Interface mutations in a minibinder against a YbaB/EbfC family protein

The surface the binder covers on its target, a YbaB/EbfC DNA-binding family protein from Gandjariella thermophila, is mostly helical. It runs along a long N-terminal helix, where nonpolar side chains lie among charged ones, and extends to a loop and helices later in the chain. The 66-residue binder consists of two helices joined by a short loop. All structures and binding effects described here are computed, not measured, and may be mistaken.

Target sequence: MPSSGPDDMERQIDQWAAQVHDKARRYQELKEDLAAISSTATAANGAIKVTVGASGLLTNLELTEDVRTMRAHYLAAQIMDAIRKAQSTLGAQVTELMQQRVGEDTQSIAVVAANYARQFPQPDEQDEGRVADNDGILDSLRGSATRRSP

Starting binder sequence: MIKEKIEKLFKAAERFYRIADELSEYFEEYNDETINVFRFIARYEIEEAKKKFDKFFKEDEEDEEE

Co-folded model of the target and the binder:
């Protein structure tokens, strides 16, 4: 009983260590993949282009000269719309990378997917020409105000 | 030999925990539950290793305890 066979125990330790090493490597690869995520969306017929990273943080905003003819309120609403569109794709991208790298962690993938869907919902498009009169639009730009809401 | 293999296992588990911690940087202000999932996975590996090889950990801890 005290010795279950040293060879058997050493083999079990080796197998477990190999599994942990492999999982660590795959999660390291996932971290690198997430750092490379760049989700881009446009608005106002391409006059507005935004880019967000895996966290939802705005990393780039491009405006063409066409925005000079837009009313400020409309421009702000279009920027917010582009940001929401870019953010709404993040859940699918992150969970697909997780499936490729660590697909056996199905519960982890499901939790991450649910959290992304909660944080960055798909845009609600009922009437594309309408802009909501809502001061909360600016709060969405940083994402930090959005986190305060949950 | 067995002690060395157990030490390598724990180093691998610690590396995994650190990677899970760094992953949380992508979710920290948005998804506390996601951070917890990654940290839980890593800690679970360490706890299962301890349960399975308790005899070797006892011998090692005896030498370390003061």
């Amino acid at each position: 009983m005290p010795s279950s066979g040293p060879d058997d125990m050493e083999r079990q330790i080796d197998q477990w260590a190999a599994q942990v090493h492999d999982k660590a490597r795959r999660y390291q690869e996932l971290k690198e993949d997430l750092a490379a995520i760049s989700s881009t969306a446009t608005a106002a017929n391409g006059a507005i282009k935004v880019t967000v990273g895996a966290s939802g943080l705005l990393t780039n905003l491009e405006l063409t000269e066409d925005v000079r003819t837009m009313r400020a309120h409309y421009l702000a609403a279009q920027i917010m719309d582009a940001i929401r569109k870019a953010q709404s794709t993040l859940g699918a991208q992150v969970t697909e990378l997780m499936q490729q790298r660590v697909g056996e962690d199905t519960q982890s993938i499901a939790v991450v997917a649910a959290n992304y869907a909660r944080q960055f919902p798909q845009p609600d498009e009922q009437d594309e020409g309408r802009v909501a009169d809502n001061d909360g639009i600016l709060d969405s730009l940083r994402g930090s105000a959005t986190r305060r809401s949950p | 030999m067995i002690k060395e293999k157990i030490e390598k296992l724990f180093k691998a588990a610690e590396r995994f925990y650190r990677i899970a911690d760094e992953l949380s940087e992508y979710f920290e202000e948005y998804n506390d539950e996601t951070i917890n999932v990654f940290r839980f996975i890593a800690r679970y590996e360490i706890e299962e290793a301890k349960k399975k090889f308790d005899k070797f950990f006892k011998e090692d801890e005896e030498d370390e305890e003061e």

Each mutant is made from, and compared with, the current lead, which is initially the starting binder. Residues belong to the binder unless identified as the target's.

On first assessment, K5V with E29W seems to hurt predicted binding. K5, in the first helix, lies against target E10, I13 and D14 and forms a salt bridge with the last, which valine cannot do. Loop residue E29 has no stable contact to lose. The mutant cannot be placed reliably on the target, so its contacts are unknown.

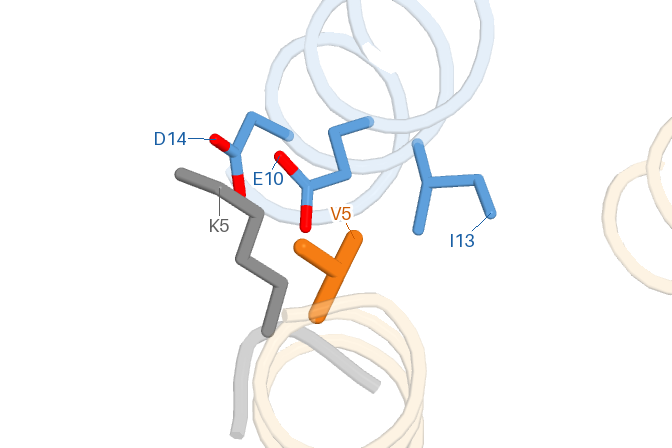
K5V near target E10, I13 and D14, with the old side chain gray, the new one orange and target residues blue, as in all close-ups. Dashes in these pictures mark polar contacts in a single prediction; the discussion ignores those that don't recur across predictions.

For K5A with T34W, the prediction is worse binding. Alanine also forfeits the salt bridge, while a bulky indole replaces the second-helix threonine that hydrogen-bonds to target N115. Either change could be responsible, and again no dependable pose emerges.

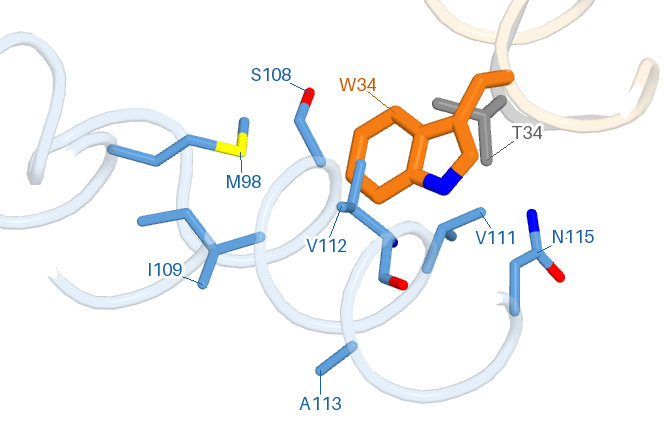
T34W, laid onto the earlier pose, near target S108, V111, V112 and N115.

The computed outcome for L9D with E29K is a loss. L9 rests on target W16, A17 and V20, a nonpolar patch where a carboxylate would probably be costly to bury. This remains an inference, since the mutant's placement is uncertain.

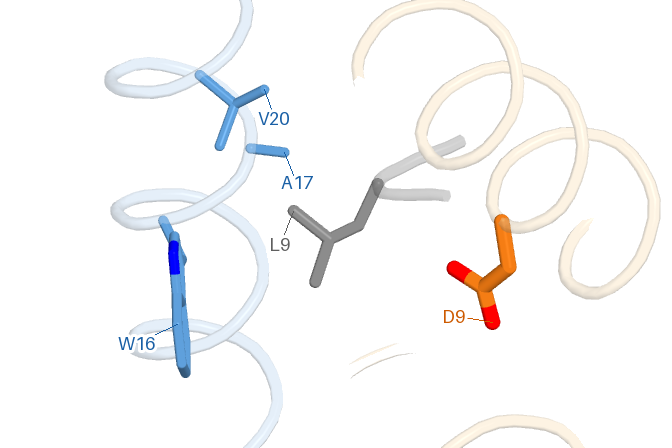
L9D, laid onto the earlier pose, near target W16, A17 and V20.

With N31D and F56V, predicted affinity shows no real departure from the current lead. N31 only grazes the target from the loop, whereas D31 hydrogen-bonds to target N115 and forms a salt bridge with target R118. V56, like F56, touches target M9. The new polar contacts may be worth little, or may be offset by the smaller side chain at 56. Neither mutation is kept.

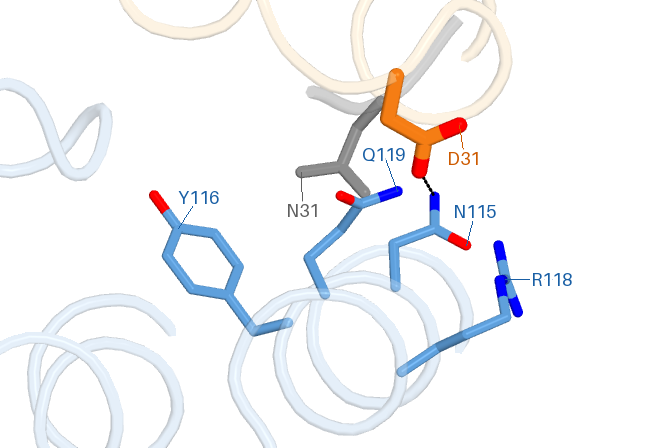
N31D beside target N115, Y116, R118 and Q119.

Introduced into the current lead, K5I and Y26F impair modelled binding. Y26, late in the first helix, lies on target L34 and A35, and phenylalanine removes only its hydroxyl. No reliable pose is found. All three mutants lacking K5 fare worse, which suggests its charge matters, although each carries a second mutation.

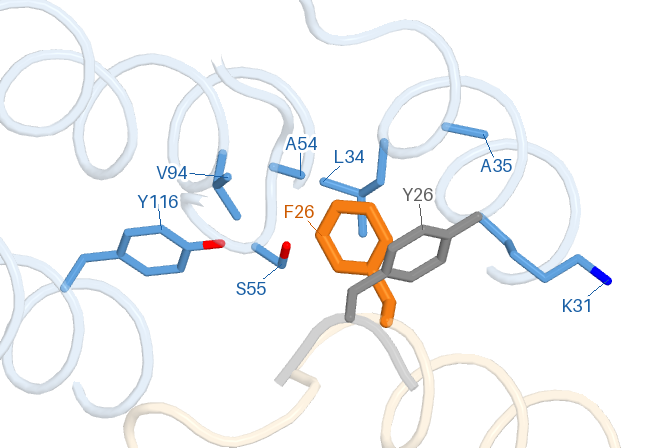
Y26F, laid onto the earlier pose, near target K31, L34, A35 and S55.

The pair E29L and Y30S is predicted to be roughly affinity-neutral. Serine removes the ring that rests on target S55 and F120, but the mutant's pose is too uncertain to show how the loop responds. The lead is unchanged.

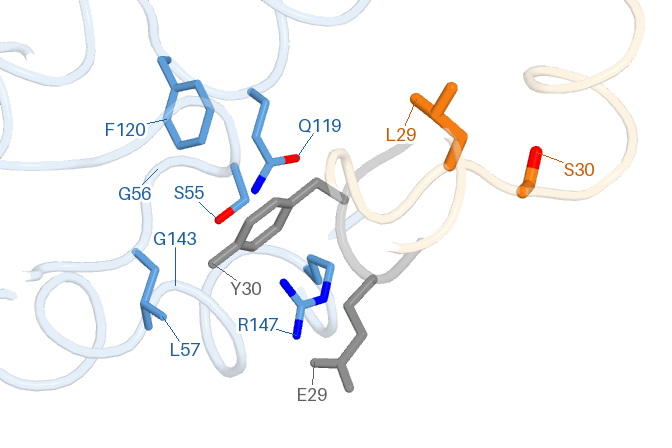
Y30S and E29L, laid onto the earlier pose, near target S55, L57, Q119 and F120.

E29L with A49L appears to help predicted binding greatly. A49, in the second helix, scarcely reaches target W16, whereas leucine settles against the indole, plausibly filling a nonpolar gap. L29 has no stable contact in this model, so L49 is the likelier source of the gain, though it is not tested alone. Elsewhere, I41 meets target S108, the T34 hydrogen bond lapses, and E45 comes close to the like-charged target D105. Both mutations are carried forward.

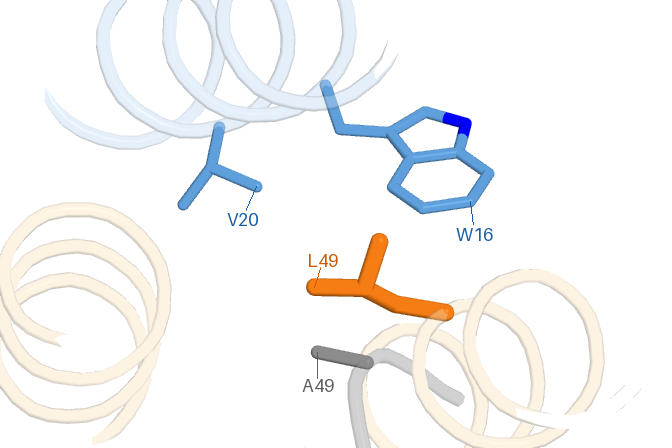
A49L next to target W16 and V20.

For L23I with I41S, the prediction is better binding. I23 keeps the contacts leucine made with target Y27 and K31. Midway along the second helix, S41 trades packing against target S108 for hydrogen bonds to target Y27 and D105, suggesting that a small hydroxyl suits this polar spot. F38 also reaches target L30, and E45 no longer crowds target D105. This mutant becomes the current lead.

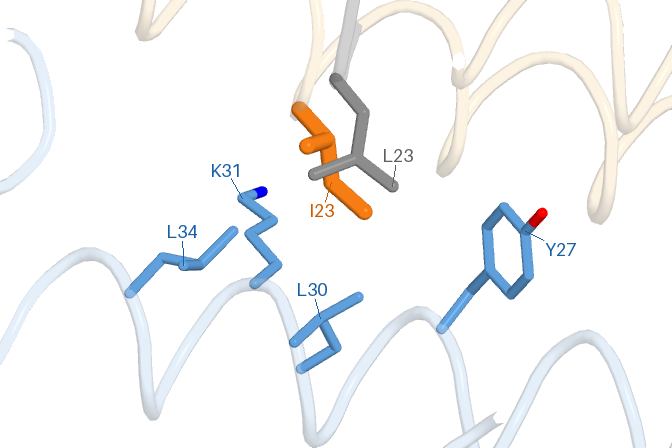
L23I among target Y27, L30, K31 and L34.

The computed outcome for L9E with L49F is a large loss. L9 now covers target I13, W16 and A17, of which glutamate retains only A17, while F49 still touches target W16. Together with L9D, this suggests that the patch tolerates an acid poorly, although the larger ring at 49 may contribute.

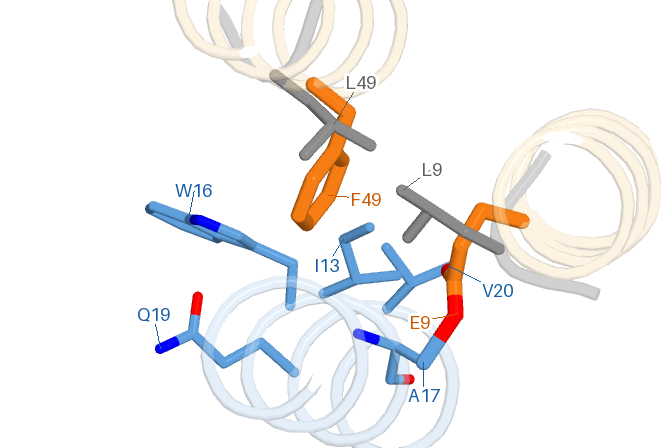
L9E and L49F near target I13, W16, A17 and V20.

With Y30W and F56Q, predicted affinity declines from that of the current lead. Y30 by now only brushes the target loop, whereas W30 lies along target S55, G56 and L57 and hydrogen-bonds to S55. Q56, however, largely gives up the packing of F56 against target M9, Q12 and W16. That loss may outweigh the added loop contacts.

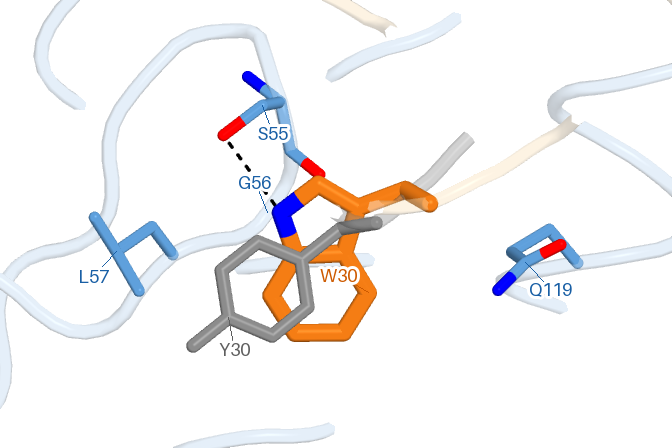
Y30W beside target S55, G56, L57 and Q119.

Placed in the current lead, F16L and E45Q severely impair modelled binding. L16 still meets target K23, A24 and Y27, as F16 does, and adds target V20. Q45 stays against target K23 but cannot form the salt bridge made by E45. The missing charge, the missing aromatic ring or both may explain the drop.

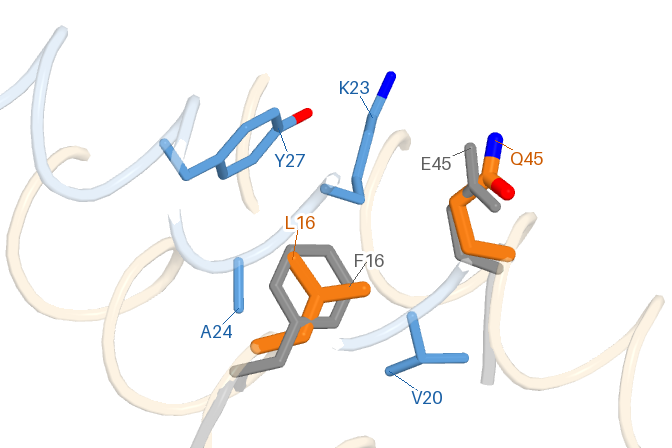
F16L and E45Q near target V20, K23, A24 and Y27.

The pair Y30Q and D63E is predicted to enhance affinity. Replacing the loosely engaged tyrosine, Q30 hydrogen-bonds to the backbone of target S55 and rests on target Y116. Nearby, N31 and E33 gain packing against target N115 and V111, respectively, although S41 loses its bond to target Y27. Position 63 makes no lasting contact in either form, so the flexible amide at 30 is the more probable cause. Both mutations enter the lead.

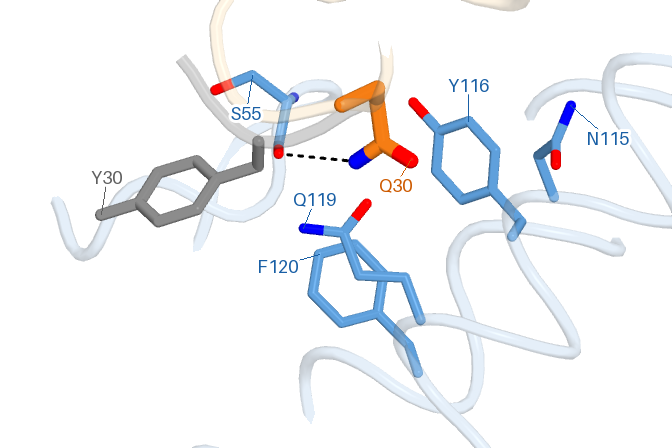
Y30Q, with the old binder laid onto the new pose, near target S55, N115, Y116 and F120.

F38V with F53L appears to hurt predicted binding badly. From the second helix, F38 spans target Y27, L30 and M98, whereas valine reaches only Y27, presumably leaving a nonpolar hollow unfilled. L53 keeps the contact of F53 with target W16. The bond from Q30 to the target backbone also disappears.

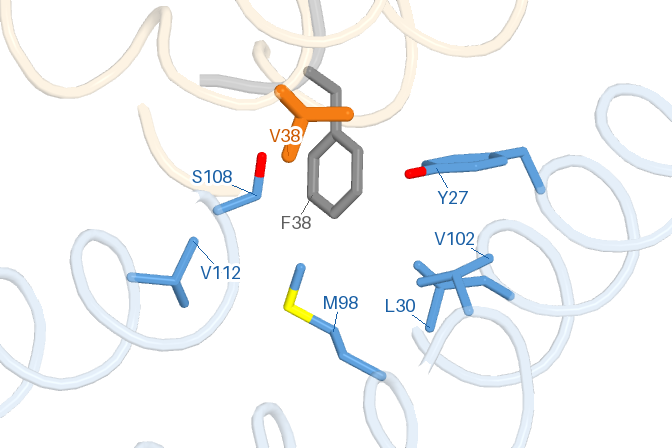
F38V near target Y27, L30, M98 and V112.

For L29T with I35D, the prediction is worse binding. In the current lead, L29 has come to lie on target S55 and L57, with a backbone hydrogen bond to target Q119. T29 holds none of these contacts, and the bond between N31 and target N115 is lost as well. Neither I35 nor D35 engages the target consistently, pointing to a loosened loop, although aspartate could also destabilize the second helix.

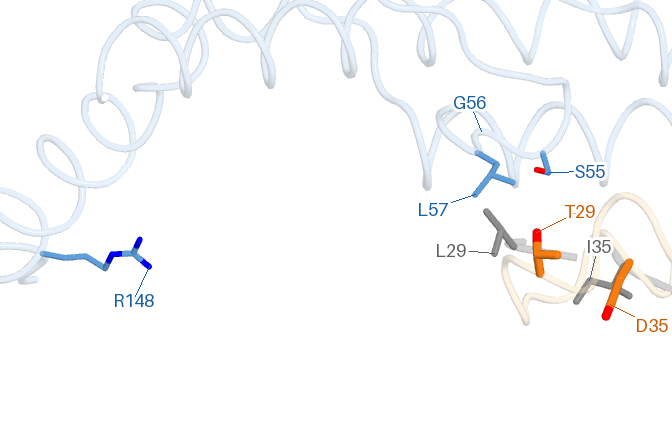
L29T and I35D, with target S55, G56, L57 and R148.

The computed outcome for E33D with F38V is a large loss. E33 touches target V111 and hydrogen-bonds to target N115, both of which the shorter aspartate hardly reaches. V38 again misses target L30 and M98. Two large losses sharing F38V implicate that mutation without isolating it.

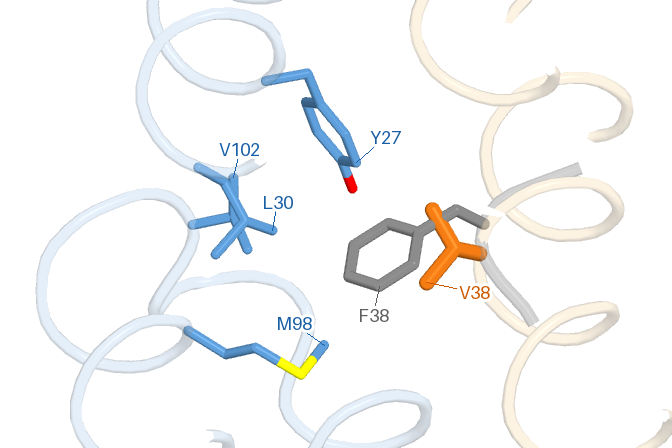
F38V beside target Y27, L30, M98 and V102.

With F53L and D60Y, predicted affinity falls below that of the current lead. L53 still touches target W16, and Y60, like D60, touches target M9. I2 shifts from target I13 to target P6, but the contacts offer no clear explanation.

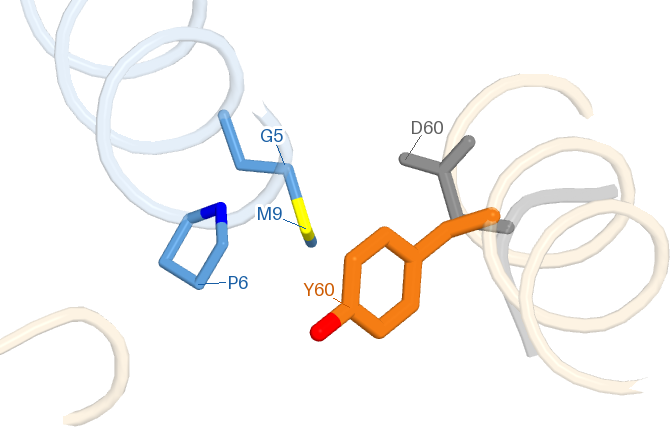
D60Y, with the old binder laid onto the new pose, near target G5, P6 and M9.

Introduced into the current lead, Y26W and K52F strongly impair modelled binding. W26 retains contact with target K31, L34 and A35 but lacks the backbone-to-backbone hydrogen bond between Y26 and target S55. F52 touches target W16, as K52 does. The larger ring at 26 may displace the end of the helix, though an effect of F52 cannot be excluded.

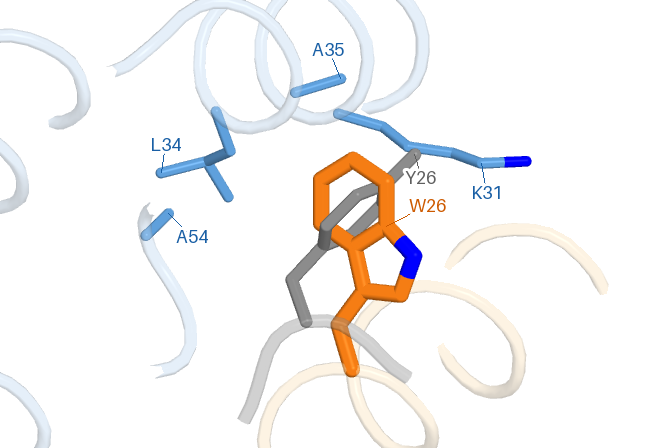
Y26W against target K31, L34, A35 and A54.

The pair F27L and F53L is predicted to reduce affinity sharply. F27, at the end of the first helix, reaches target V94 and Y116, whereas leucine lies on target L34 and A54 instead. Q30 and N31 both lose their hydrogen bonds, suggesting that the ring helps position the loop. L53 again touches target W16, yet every mutant carrying it fares worse, so it may share responsibility.

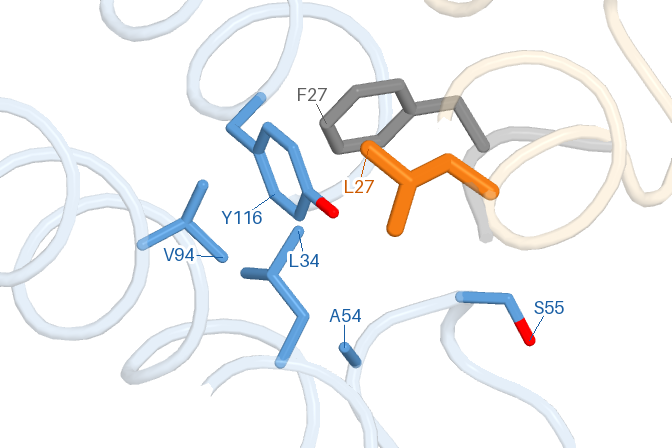
F27L among target L34, A54, S55, V94 and Y116.

The best design overall is the lead established by Y30Q and D63E, which also carries L23I, E29L, I41S and A49L. It is predicted to bind far better than the starting binder, and its interface is modelled with confidence.

Final binder sequence: MIKEKIEKLFKAAERFYRIADEISEYFELQNDETINVFRFSARYEIEELKKKFDKFFKEDEEEEEE

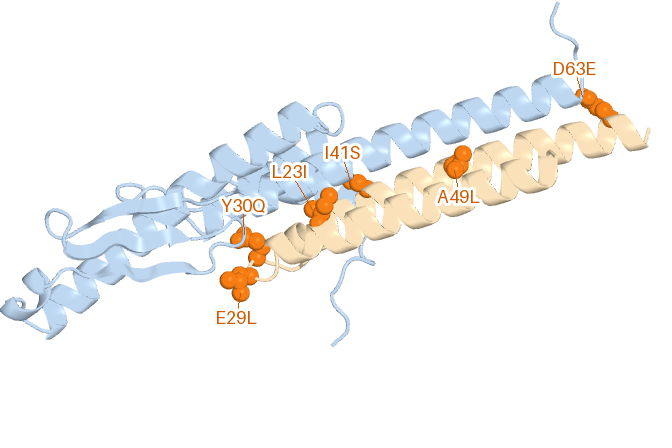
The final complex, with the target pale blue, the binder pale orange and side chains that differ from the start as orange spheres.

Because mutations come in pairs, preferences at single positions are inferences. Along the target's N-terminal helix, the predictions favor nonpolar cover: leucines at 9 and 49 and phenylalanines at 53 and 56 around target W16, and F16 and I23 against target Y27. They favor large rings at 38, over target L30 and M98, and at 27, against target V94 and Y116, with tyrosine retained at 26. Flanking charges appear best matched by K5 opposite target D14 and E45 opposite target K23, and the polar spot at target D105 by a small hydroxyl at 41. Around the binder's loop, the models prefer leucine at 29 against target L57, glutamine at 30 to bond with the backbone of target S55, and polar side chains at 31, 33 and 34 that can reach target N115.

The predictions disfavor an acid at 9, loss of charge at 5 or 45, smaller replacements for the phenylalanines at 16, 27, 38 and 53, and threonine at 29. Added bulk is not reliably useful either: leucine in place of alanine at 49 accompanies the largest predicted gain, but every mutant that introduces a tryptophan is predicted to bind less well.